Antibody mutations at the interface with a Methylobacterium DUF6894 protein

The target is a DUF6894 family protein from Methylobacterium, or possibly one domain of it, with this sequence: MPRFFFDTFDGLVVFDDEGTDLPDRAAARRHAHRALSDMMQSAPDRGSSVQFRADVRDAQNRRIMTATISFAIDETD

The site has two parts. A stretch of strand and loop, roughly Phe6 to Pro23, mixes hydrophobic side chains with acids and exposed backbone, while a helix presents Arg30, His31, Arg34, Asp38 and Ser42.

The binder is an antibody Fv, which starts as: VH: QVQLQQSGPELVRPGVSVKISCKGSGYNFIDYTMHWVKQSHAESLEWIGVIKPLYGYINYNQKFKDKATMTVDISSSTAYLELARLTSEDSAIYYCARGGTGDYLLRYWGQGTLVTVSS VL: DIVMTQTPKFLLVSAGDKVTITCKASQSIDDDVTWYQQKPGQSPKLLIYYADIRAAGVPDRFTGSGYGTDFTFTISTVQAEDLAVYFCQQGLKLPATFGGGTKVEIK

Backbone model:
């Protein structure tokens, strides 16, 4: 089963050196999406904008996708 | 190899507090989430919350927000769970468990800490 | 909170029997079910994640399936060392929640 590595960016960079065994790229995409959702659910209030990113690497250390979630409030009054 | 070593059993009287430790080794402590789980009896597991050490986000199960306090000491690679104003309902085994860099897959578990609250 | 209803609560089986355990989520959790094994006197051990992916070193007799609200965990030919309590867990929506557990005993 292929192994994928999920480097995360939630204000600091955390490099994943353990990885997760997943069957394919589609599963890696879902795992990255889940990781971003978990960060958003657990994040402290960071004001009017926040951004989290997950970079997915394969076993050959190639970045195969980047996933980003962001939230921004623009007060228009 | 990843290991989570918890502090020993606690026998305490009602109304006091207890602080449980969980020392992580074999991995970079600040990179991974730490979770706490309560086991009241063989068939009852409850998730207490999650803490990420550096710039830690922290999320408590609402049920435990007035009971439990999670902290970390990065210099000693140790997570702590403090339980306040203990009652008999708090008697349980408490586990630390380590997640991934951004997931809730509890891959590594401590040995558990028995807390017994007796009158 | 998402309620995980796990059945049965208890199974008494013979070695070689098939064990089937189900978890039902109170709302859709896609494939985000994790199964744990807890042998007597031990900490929980992760067996299966994302409903059907076996963790490294987990024997082939352990399988999982499901999507949405209905999930199944199976031991195809139970062995004496499989005596344990089994738990499902969801972590898609916080707080993470566990099923009520299934105690499997071998006669």
């Amino acid at each position: 089963m292929p192994r994928f590595f999920f480097d995360t960016f939630d204000g600091l960079v955390v490099f994943d050196d353990e990885g997760t065994d997943l069957p394919d790229r589609a599963a890696a995409r879902r795992h990255a999406h889940r990781a971003l959702s978990d960060m958003m659910q657990s994040a402290p209030d960071r004001g009017s904008s926040v951004q989290f990113r997950a970079d997915v690497r394969d076993a050959q250390n190639r970045r195969i996708m980047t996933a980003t979630i962001s939230f921004a409030i623009d007060e228009t009054d | 190899q990843v290991q989570l070593q918890q502090s020993g059993p606690e026998l305490v009287r009602p109304g006091v507090s207890v602080k449980i430790s969980c020392k992580g080794s074999g991995y970079n402590f600040i990179d991974y989430t730490m979770h706490w789980v309560k086991q009241s009896h063989a068939e009852s597991l409850e998730w207490i919350g999650v803490i990420k050490p550096l710039y830690g986000y922290i999320n408590y199960n609402q049920k435990f927000k007035d009971k439990a306090t999670m902290t970390v000491d990065i210099s000693s690679s140790t997570a702590y769970l403090e339980l306040a104003r203990l009652t008999s309902e708090d008697s349980a085994i408490y586990y630390c468990a380590r997640g991934g860099t951004g997931d809730y897959l509890l891959r590594y578990w401590g040995q558990g800490t028995l807390v017994t609250v007796s009158s | 909170d998402i309620v995980m209803t796990q059945t049965p609560k208890f199974l008494l089986v013979s070695a070689g029997d098939k064990v089937t355990i189900t978890c039902k989520a109170s709302q859709s959790i896609d494939d985000d079910v994790t199964w744990y094994q807890q042998k007597p006197g031990q900490s929980p051990k992760l067996l299966i994640y994302y409903a059907d992916i076996r963790a490294a070193g987990v024997p082939d007799r352990f399988t999982g399936s499901g999507y949405g609200t209905d999930f199944t965990f199976t031991i195809s030919t139970v062995q004496a060392e499989d005596l344990a309590v089994y738990f499902c867990q969801q972590g898609l929506k916080l707080p993470a929640t566990f099923g009520g557990g299934t105690k499997v005993e071998i006669k």

Its residues are marked heavy or light and numbered sequentially along each chain, and residues without a chain name belong to the target. All structures and binding outcomes here come from computation, and none has been measured.

The first variant is heavy p.Asp31Glu/p.Ile58Gln. Heavy Asp31, in CDR-H1, rests on target Val14, and heavy Ile58, in CDR-H2, grazes Ser42. Predicted binding is essentially unchanged, so the starting design remains the incumbent, the best so far. Both replacements keep those contacts. The glutamate lies near the like charge of Asp17, while heavy Tyr55 gains a hydrogen bond to the Leu12 backbone, so small effects may cancel.

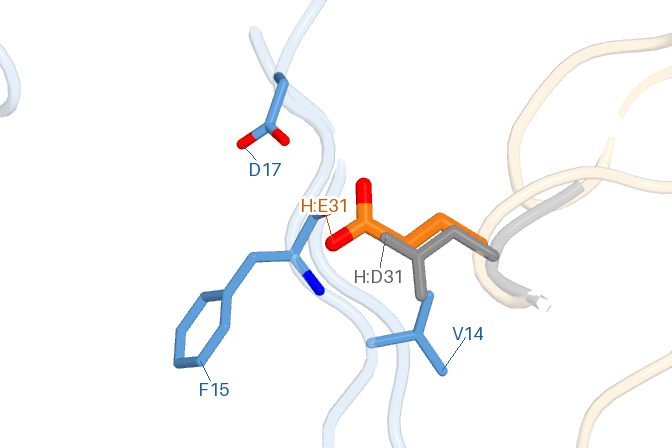
Heavy p.Asp31Glu, with the old side chain gray, the new one orange, and target Val14, Phe15 and Asp17 blue. Only one of the repeated predictions is pictured each time, with dashes for its possible hydrogen bonds; a bond that most other predictions lack is treated as absent in the text.

Light p.Gly91Asp adds a side chain in CDR-L3, where the glycine only brushes target Asp38. Predicted binding is improved, and this becomes the incumbent. The aspartate has no consistent partner in this model, so direct contacts do not explain the gain, though an acid may suit the neighbourhood of Arg34.

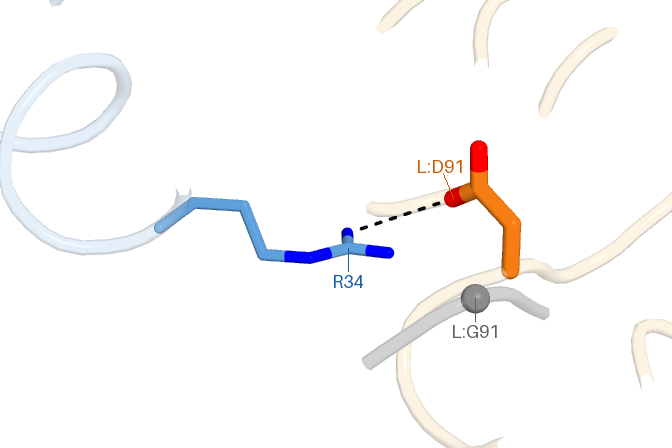
Light p.Gly91Asp with target Arg34.

Light p.Tyr49Ala changes a framework tyrosine that lies against target Thr20 and hydrogen bonds to the Asp21 backbone. The variant is predicted to bind far more weakly and is dropped. The complex can no longer be placed reliably, which suggests that the tyrosine helps seat the antibody on this loop.

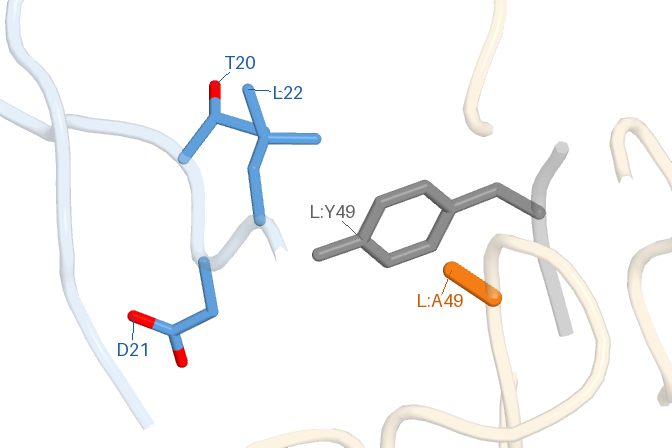
Light p.Tyr49Ala with target Thr20, Asp21 and Leu22.

Light p.Asp32Ser/p.Tyr49Val replaces the same tyrosine along with a CDR-L1 aspartate that forms a salt bridge to target Arg34. Predicted binding is greatly reduced, and the incumbent stays. Again there is no trustworthy arrangement to inspect. Losing the tyrosine could be enough, but the cost cannot be divided between the two mutations.

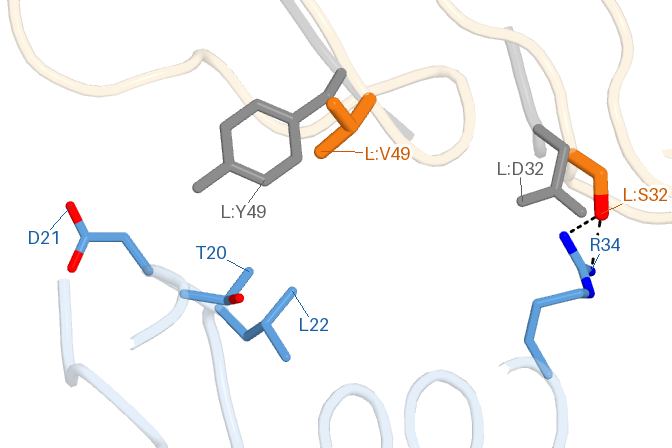
Light p.Asp32Ser/p.Tyr49Val with target Thr20, Asp21, Leu22 and Arg34.

Next comes heavy p.Asp31Asn/light p.Tyr50Phe. Heavy Asp31 touches Val14, while light Tyr50, in CDR-L2, sits against Leu22 and His31 and hydrogen bonds to the histidine. The modelled interaction gets weaker, and neither mutation is kept. Both new residues preserve the packing, but phenylalanine cannot make the hydrogen bond, and light Ile53 leaves Pro23. The missing hydroxyl is a plausible cause, although the asparagine may contribute.

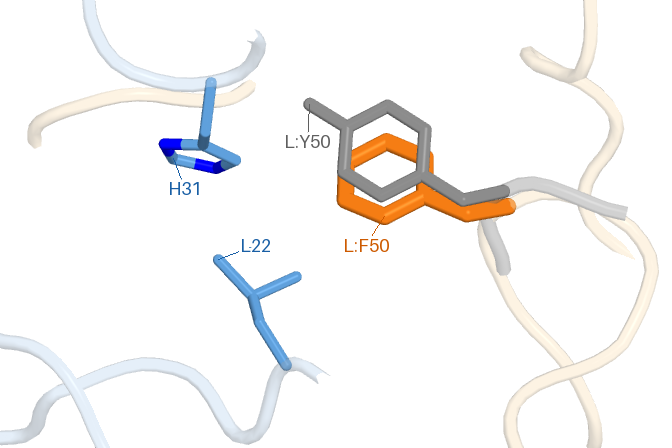
Light p.Tyr50Phe with target Leu22 and His31.

Heavy p.Thr101Ile/light p.Asp31Glu touches both parts of the site. Heavy Thr101, in CDR-H3, hydrogen bonds to the Phe6 backbone and contacts Val14 and Asp16, while light Asp31, in CDR-L1, scarcely reaches Arg30 in the incumbent. The variant is predicted to bind more tightly, and both mutations carry forward. Isoleucine gives up the hydrogen bond but adds Thr8 to its packing, and the longer glutamate forms a salt bridge with Arg30. Either could account for the gain.

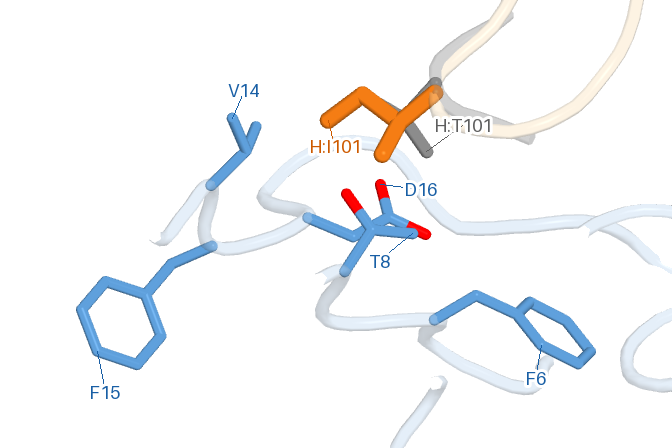
Heavy p.Thr101Ile with target Phe6, Thr8, Val14, Phe15 and Asp16.

Light p.Tyr50Asn puts a small amide in place of the ring that meets Leu22 and His31. It is a poorer predicted binder and is set aside. Asparagine only skims Leu22. Heavy Ile101 gains a backbone hydrogen bond to His31 but leaves Thr8, heavy Asp103 loses its bond to His31, and light Tyr49 comes off Thr20. Taken with the phenylalanine variant, this suggests that the position benefits from both the ring and its hydroxyl.

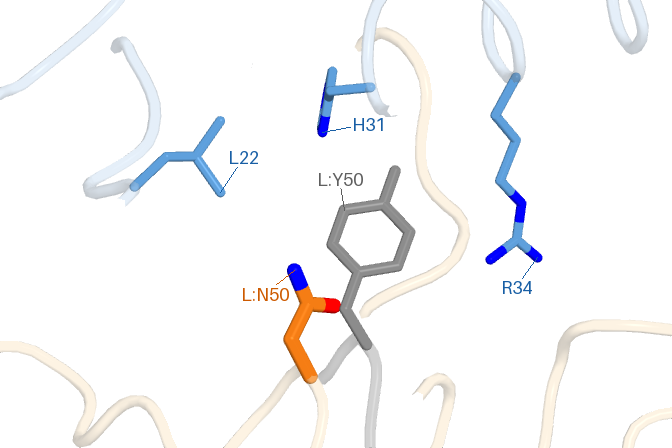
Light p.Tyr50Asn with target Leu22, His31 and Arg34.

Heavy p.Tyr32Gln/p.Gly102Gln alters a CDR-H1 tyrosine that packs against and hydrogen bonds to Glu18, and a CDR-H3 glycine in glancing contact with Ala35 and Asp38. The pair is predicted to be harmful and is not retained. Heavy Gln32 hardly engages Glu18. Heavy Gln102 reaches Ala35 and Met39, but heavy Ile101 loses Thr8 and heavy Tyr104 loses its packing on Asp38. The lost ring, crowding of CDR-H3, or both may be responsible.

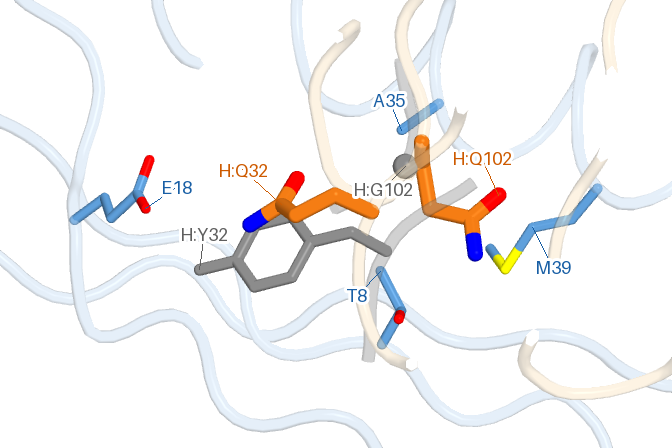
Heavy p.Tyr32Gln/p.Gly102Gln with target Thr8, Glu18, Ala35 and Met39.

Light p.Tyr49Thr offers a hydroxyl on a short side chain where tyrosine contacts Thr20 and the Asp21 backbone. The modelled interaction gets much weaker, leaving the incumbent in place. Threonine makes no lasting contact, and light Tyr50 stops packing against His31, although heavy Gly102 gains a backbone-to-backbone hydrogen bond with Ala35. A hydroxyl is apparently of little use without the length to deliver it.

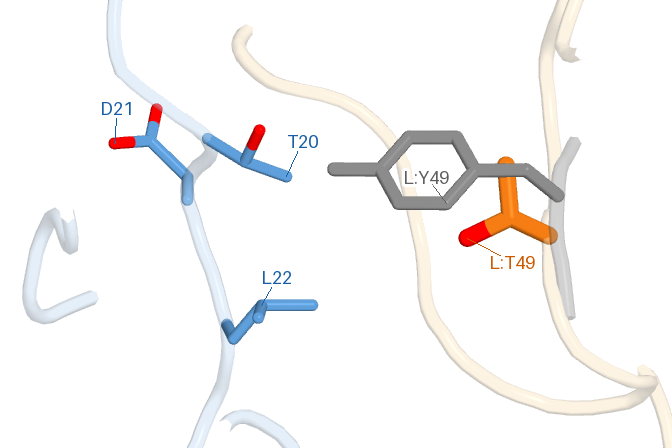
Light p.Tyr49Thr with target Thr20, Asp21 and Leu22.

Heavy p.Gly102Ala/light p.Asp32Trp enlarges the glycine near Ala35 and Asp38 and replaces the aspartate paired with Arg34. This is a better predicted binder and takes over as incumbent. The alanine meets Phe6 and the tryptophan lies against Arg30 and Arg34, while heavy Asp103 loses its packing on His31. A methyl may fit where glutamine is too large, and an indole against arginines may compensate for the salt bridge, but neither mutation is tested alone.

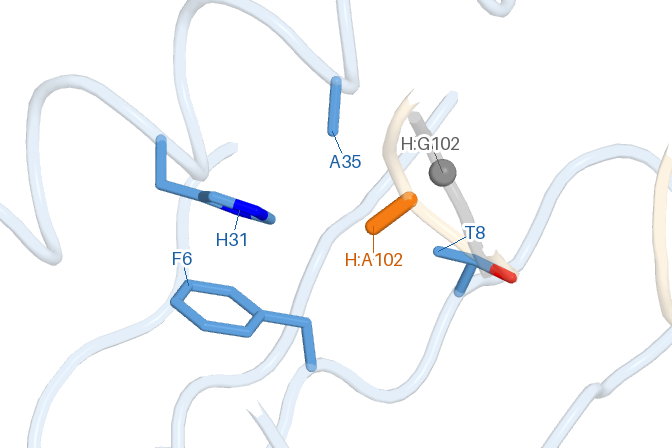
Heavy p.Gly102Ala with target Phe6, Thr8, His31 and Ala35.

Light p.Tyr49Lys puts a long, charged side chain where the incumbent's tyrosine hydrogen bonds to the Asp21 backbone. Predicted binding is reduced, so tyrosine stays. Lysine preserves that bond and heavy Asp103 regains His31, but heavy Tyr32 loses Glu18 and heavy Tyr104 no longer packs against Asp38. The bond alone seems insufficient, and the rigid ring may help orient the whole Fv.

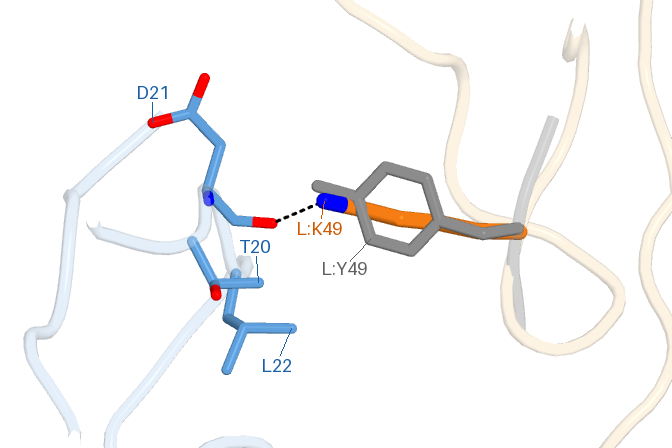
Light p.Tyr49Lys with target Thr20, Asp21 and Leu22.

Light p.Ile53Val shortens a CDR-L2 residue resting on Met1 and Pro23. The mutation is predicted to be harmless, but brings no advantage and is not adopted. Valine keeps Met1 and lets go of Pro23, so the proline contact probably contributes little.

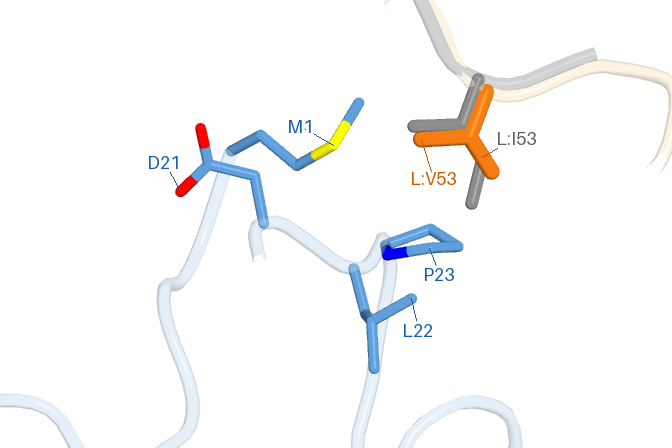
Light p.Ile53Val with target Met1, Asp21, Leu22 and Pro23.

Heavy p.Ile101Thr restores the original residue where isoleucine contacts Thr8, Val14 and Asp16. Predicted binding is about the same, and the incumbent keeps isoleucine. Threonine recovers the Phe6 backbone bond and gives up Thr8. Heavy Tyr55 shifts its hydrogen bonding from Asp10 to Thr8 and heavy Leu54 gains Val14, while heavy Ala102 leaves Phe6 and heavy Tyr32 loses its bond to Glu18. The two arrangements seem comparable. That hints that light Glu31 drove the earlier paired gain, although the background has since changed.

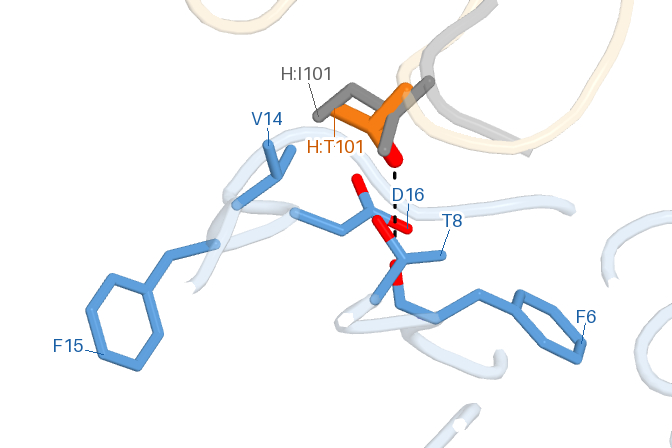
Heavy p.Ile101Thr with target Phe6, Thr8, Val14, Phe15 and Asp16.

Light p.Tyr49Leu substitutes aliphatic bulk for the tyrosine bonded to the Asp21 backbone. The variant is predicted to bind more weakly and is discarded. Leucine just brushes Leu22, heavy Tyr32 loses Glu18, and heavy Ala102 loses Phe6. New contacts from light Tyr50 and light Asp52 to Arg30, and from heavy Asp103 to His31, apparently do not compensate. Leucine and lysine cost less than alanine and threonine, perhaps because they fill more space, though they are also tested on a different incumbent.

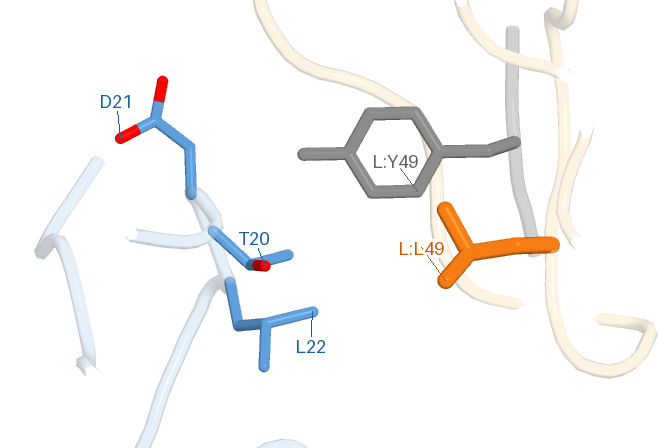
Light p.Tyr49Leu with target Thr20, Asp21 and Leu22.

Heavy p.Leu54Arg introduces a charge at a CDR-H2 position that leans on target Leu12. The modelled interaction gets stronger, and the mutation is kept. Arginine still contacts Leu12, while heavy Lys52 gains a salt bridge to Asp38, heavy Tyr55 a hydrogen bond to Arg46, and heavy Asp103 packing on His31. The arginine forms no salt bridge itself, so the benefit may come from these adjustments or from general attraction to an acidic surface.

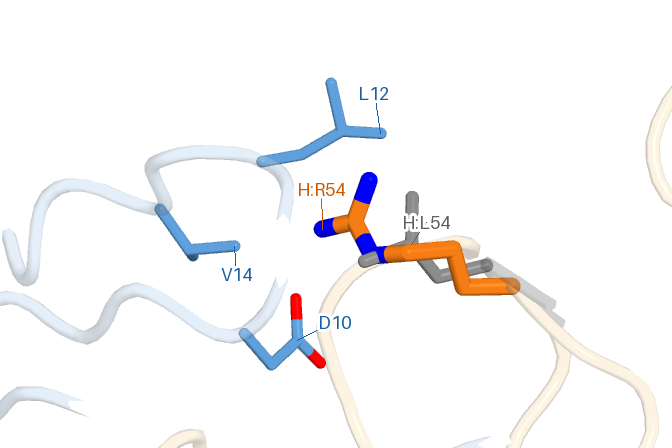
Heavy p.Leu54Arg with target Asp10, Leu12 and Val14.

Light p.Ile53Val recurs on this incumbent, where the isoleucine still touches Met1 and Pro23. Predicted binding is effectively unchanged, and isoleucine remains. Valine again holds only Met1, consistent with a tolerant edge of the interface.

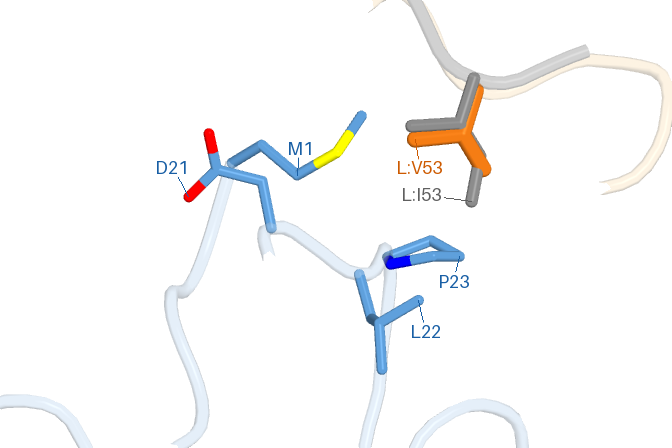
Light p.Ile53Val with target Met1, Asp21, Leu22 and Pro23.

The best design overall carries heavy p.Leu54Arg/p.Thr101Ile/p.Gly102Ala and light p.Asp31Glu/p.Asp32Trp/p.Gly91Asp. It is predicted to bind far more tightly than the start, with a confidently modelled interface. Here light Asp91 forms a salt bridge and a backbone hydrogen bond with Arg34, which were not steady contacts when it was introduced.

Its sequence is: VH: QVQLQQSGPELVRPGVSVKISCKGSGYNFIDYTMHWVKQSHAESLEWIGVIKPRYGYINYNQKFKDKATMTVDISSSTAYLELARLTSEDSAIYYCARGGIADYLLRYWGQGTLVTVSS VL: DIVMTQTPKFLLVSAGDKVTITCKASQSIDEWVTWYQQKPGQSPKLLIYYADIRAAGVPDRFTGSGYGTDFTFTISTVQAEDLAVYFCQQDLKLPATFGGGTKVEIK

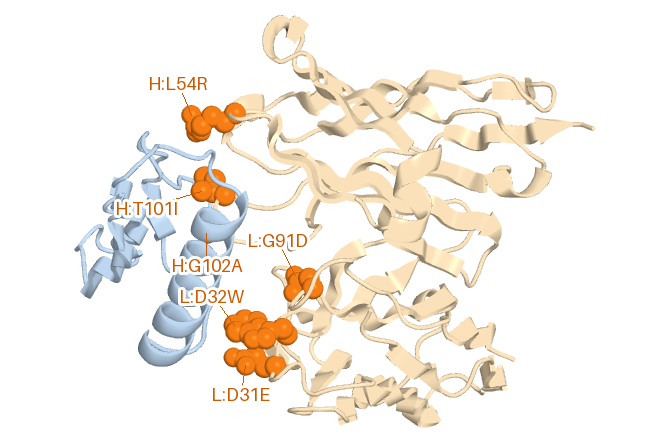
The whole final complex, with the target pale blue, the binder pale orange, and side chains that differ from the start as orange spheres.

Against this target, the predictions most clearly favor tyrosine at light 49, where it engages Thr20 and the Asp21 backbone, and at light 50, where it covers Leu22 and hydrogen bonds to His31. Around Arg30 and Arg34 they favor aspartate at light 91, with glutamate at light 31 and tryptophan at light 32 supported only as members of pairs. On the heavy chain they favor arginine at 54 beside Leu12 and, again on paired evidence, a small alanine at 102 against Phe6 and tyrosine at 32 against Glu18. Heavy 101 accepts isoleucine or threonine, and light 53 isoleucine or valine. The predictions argue against replacing either light-chain tyrosine, above all with a short side chain at light 49, and against putting glutamine at heavy 32 and heavy 102 together.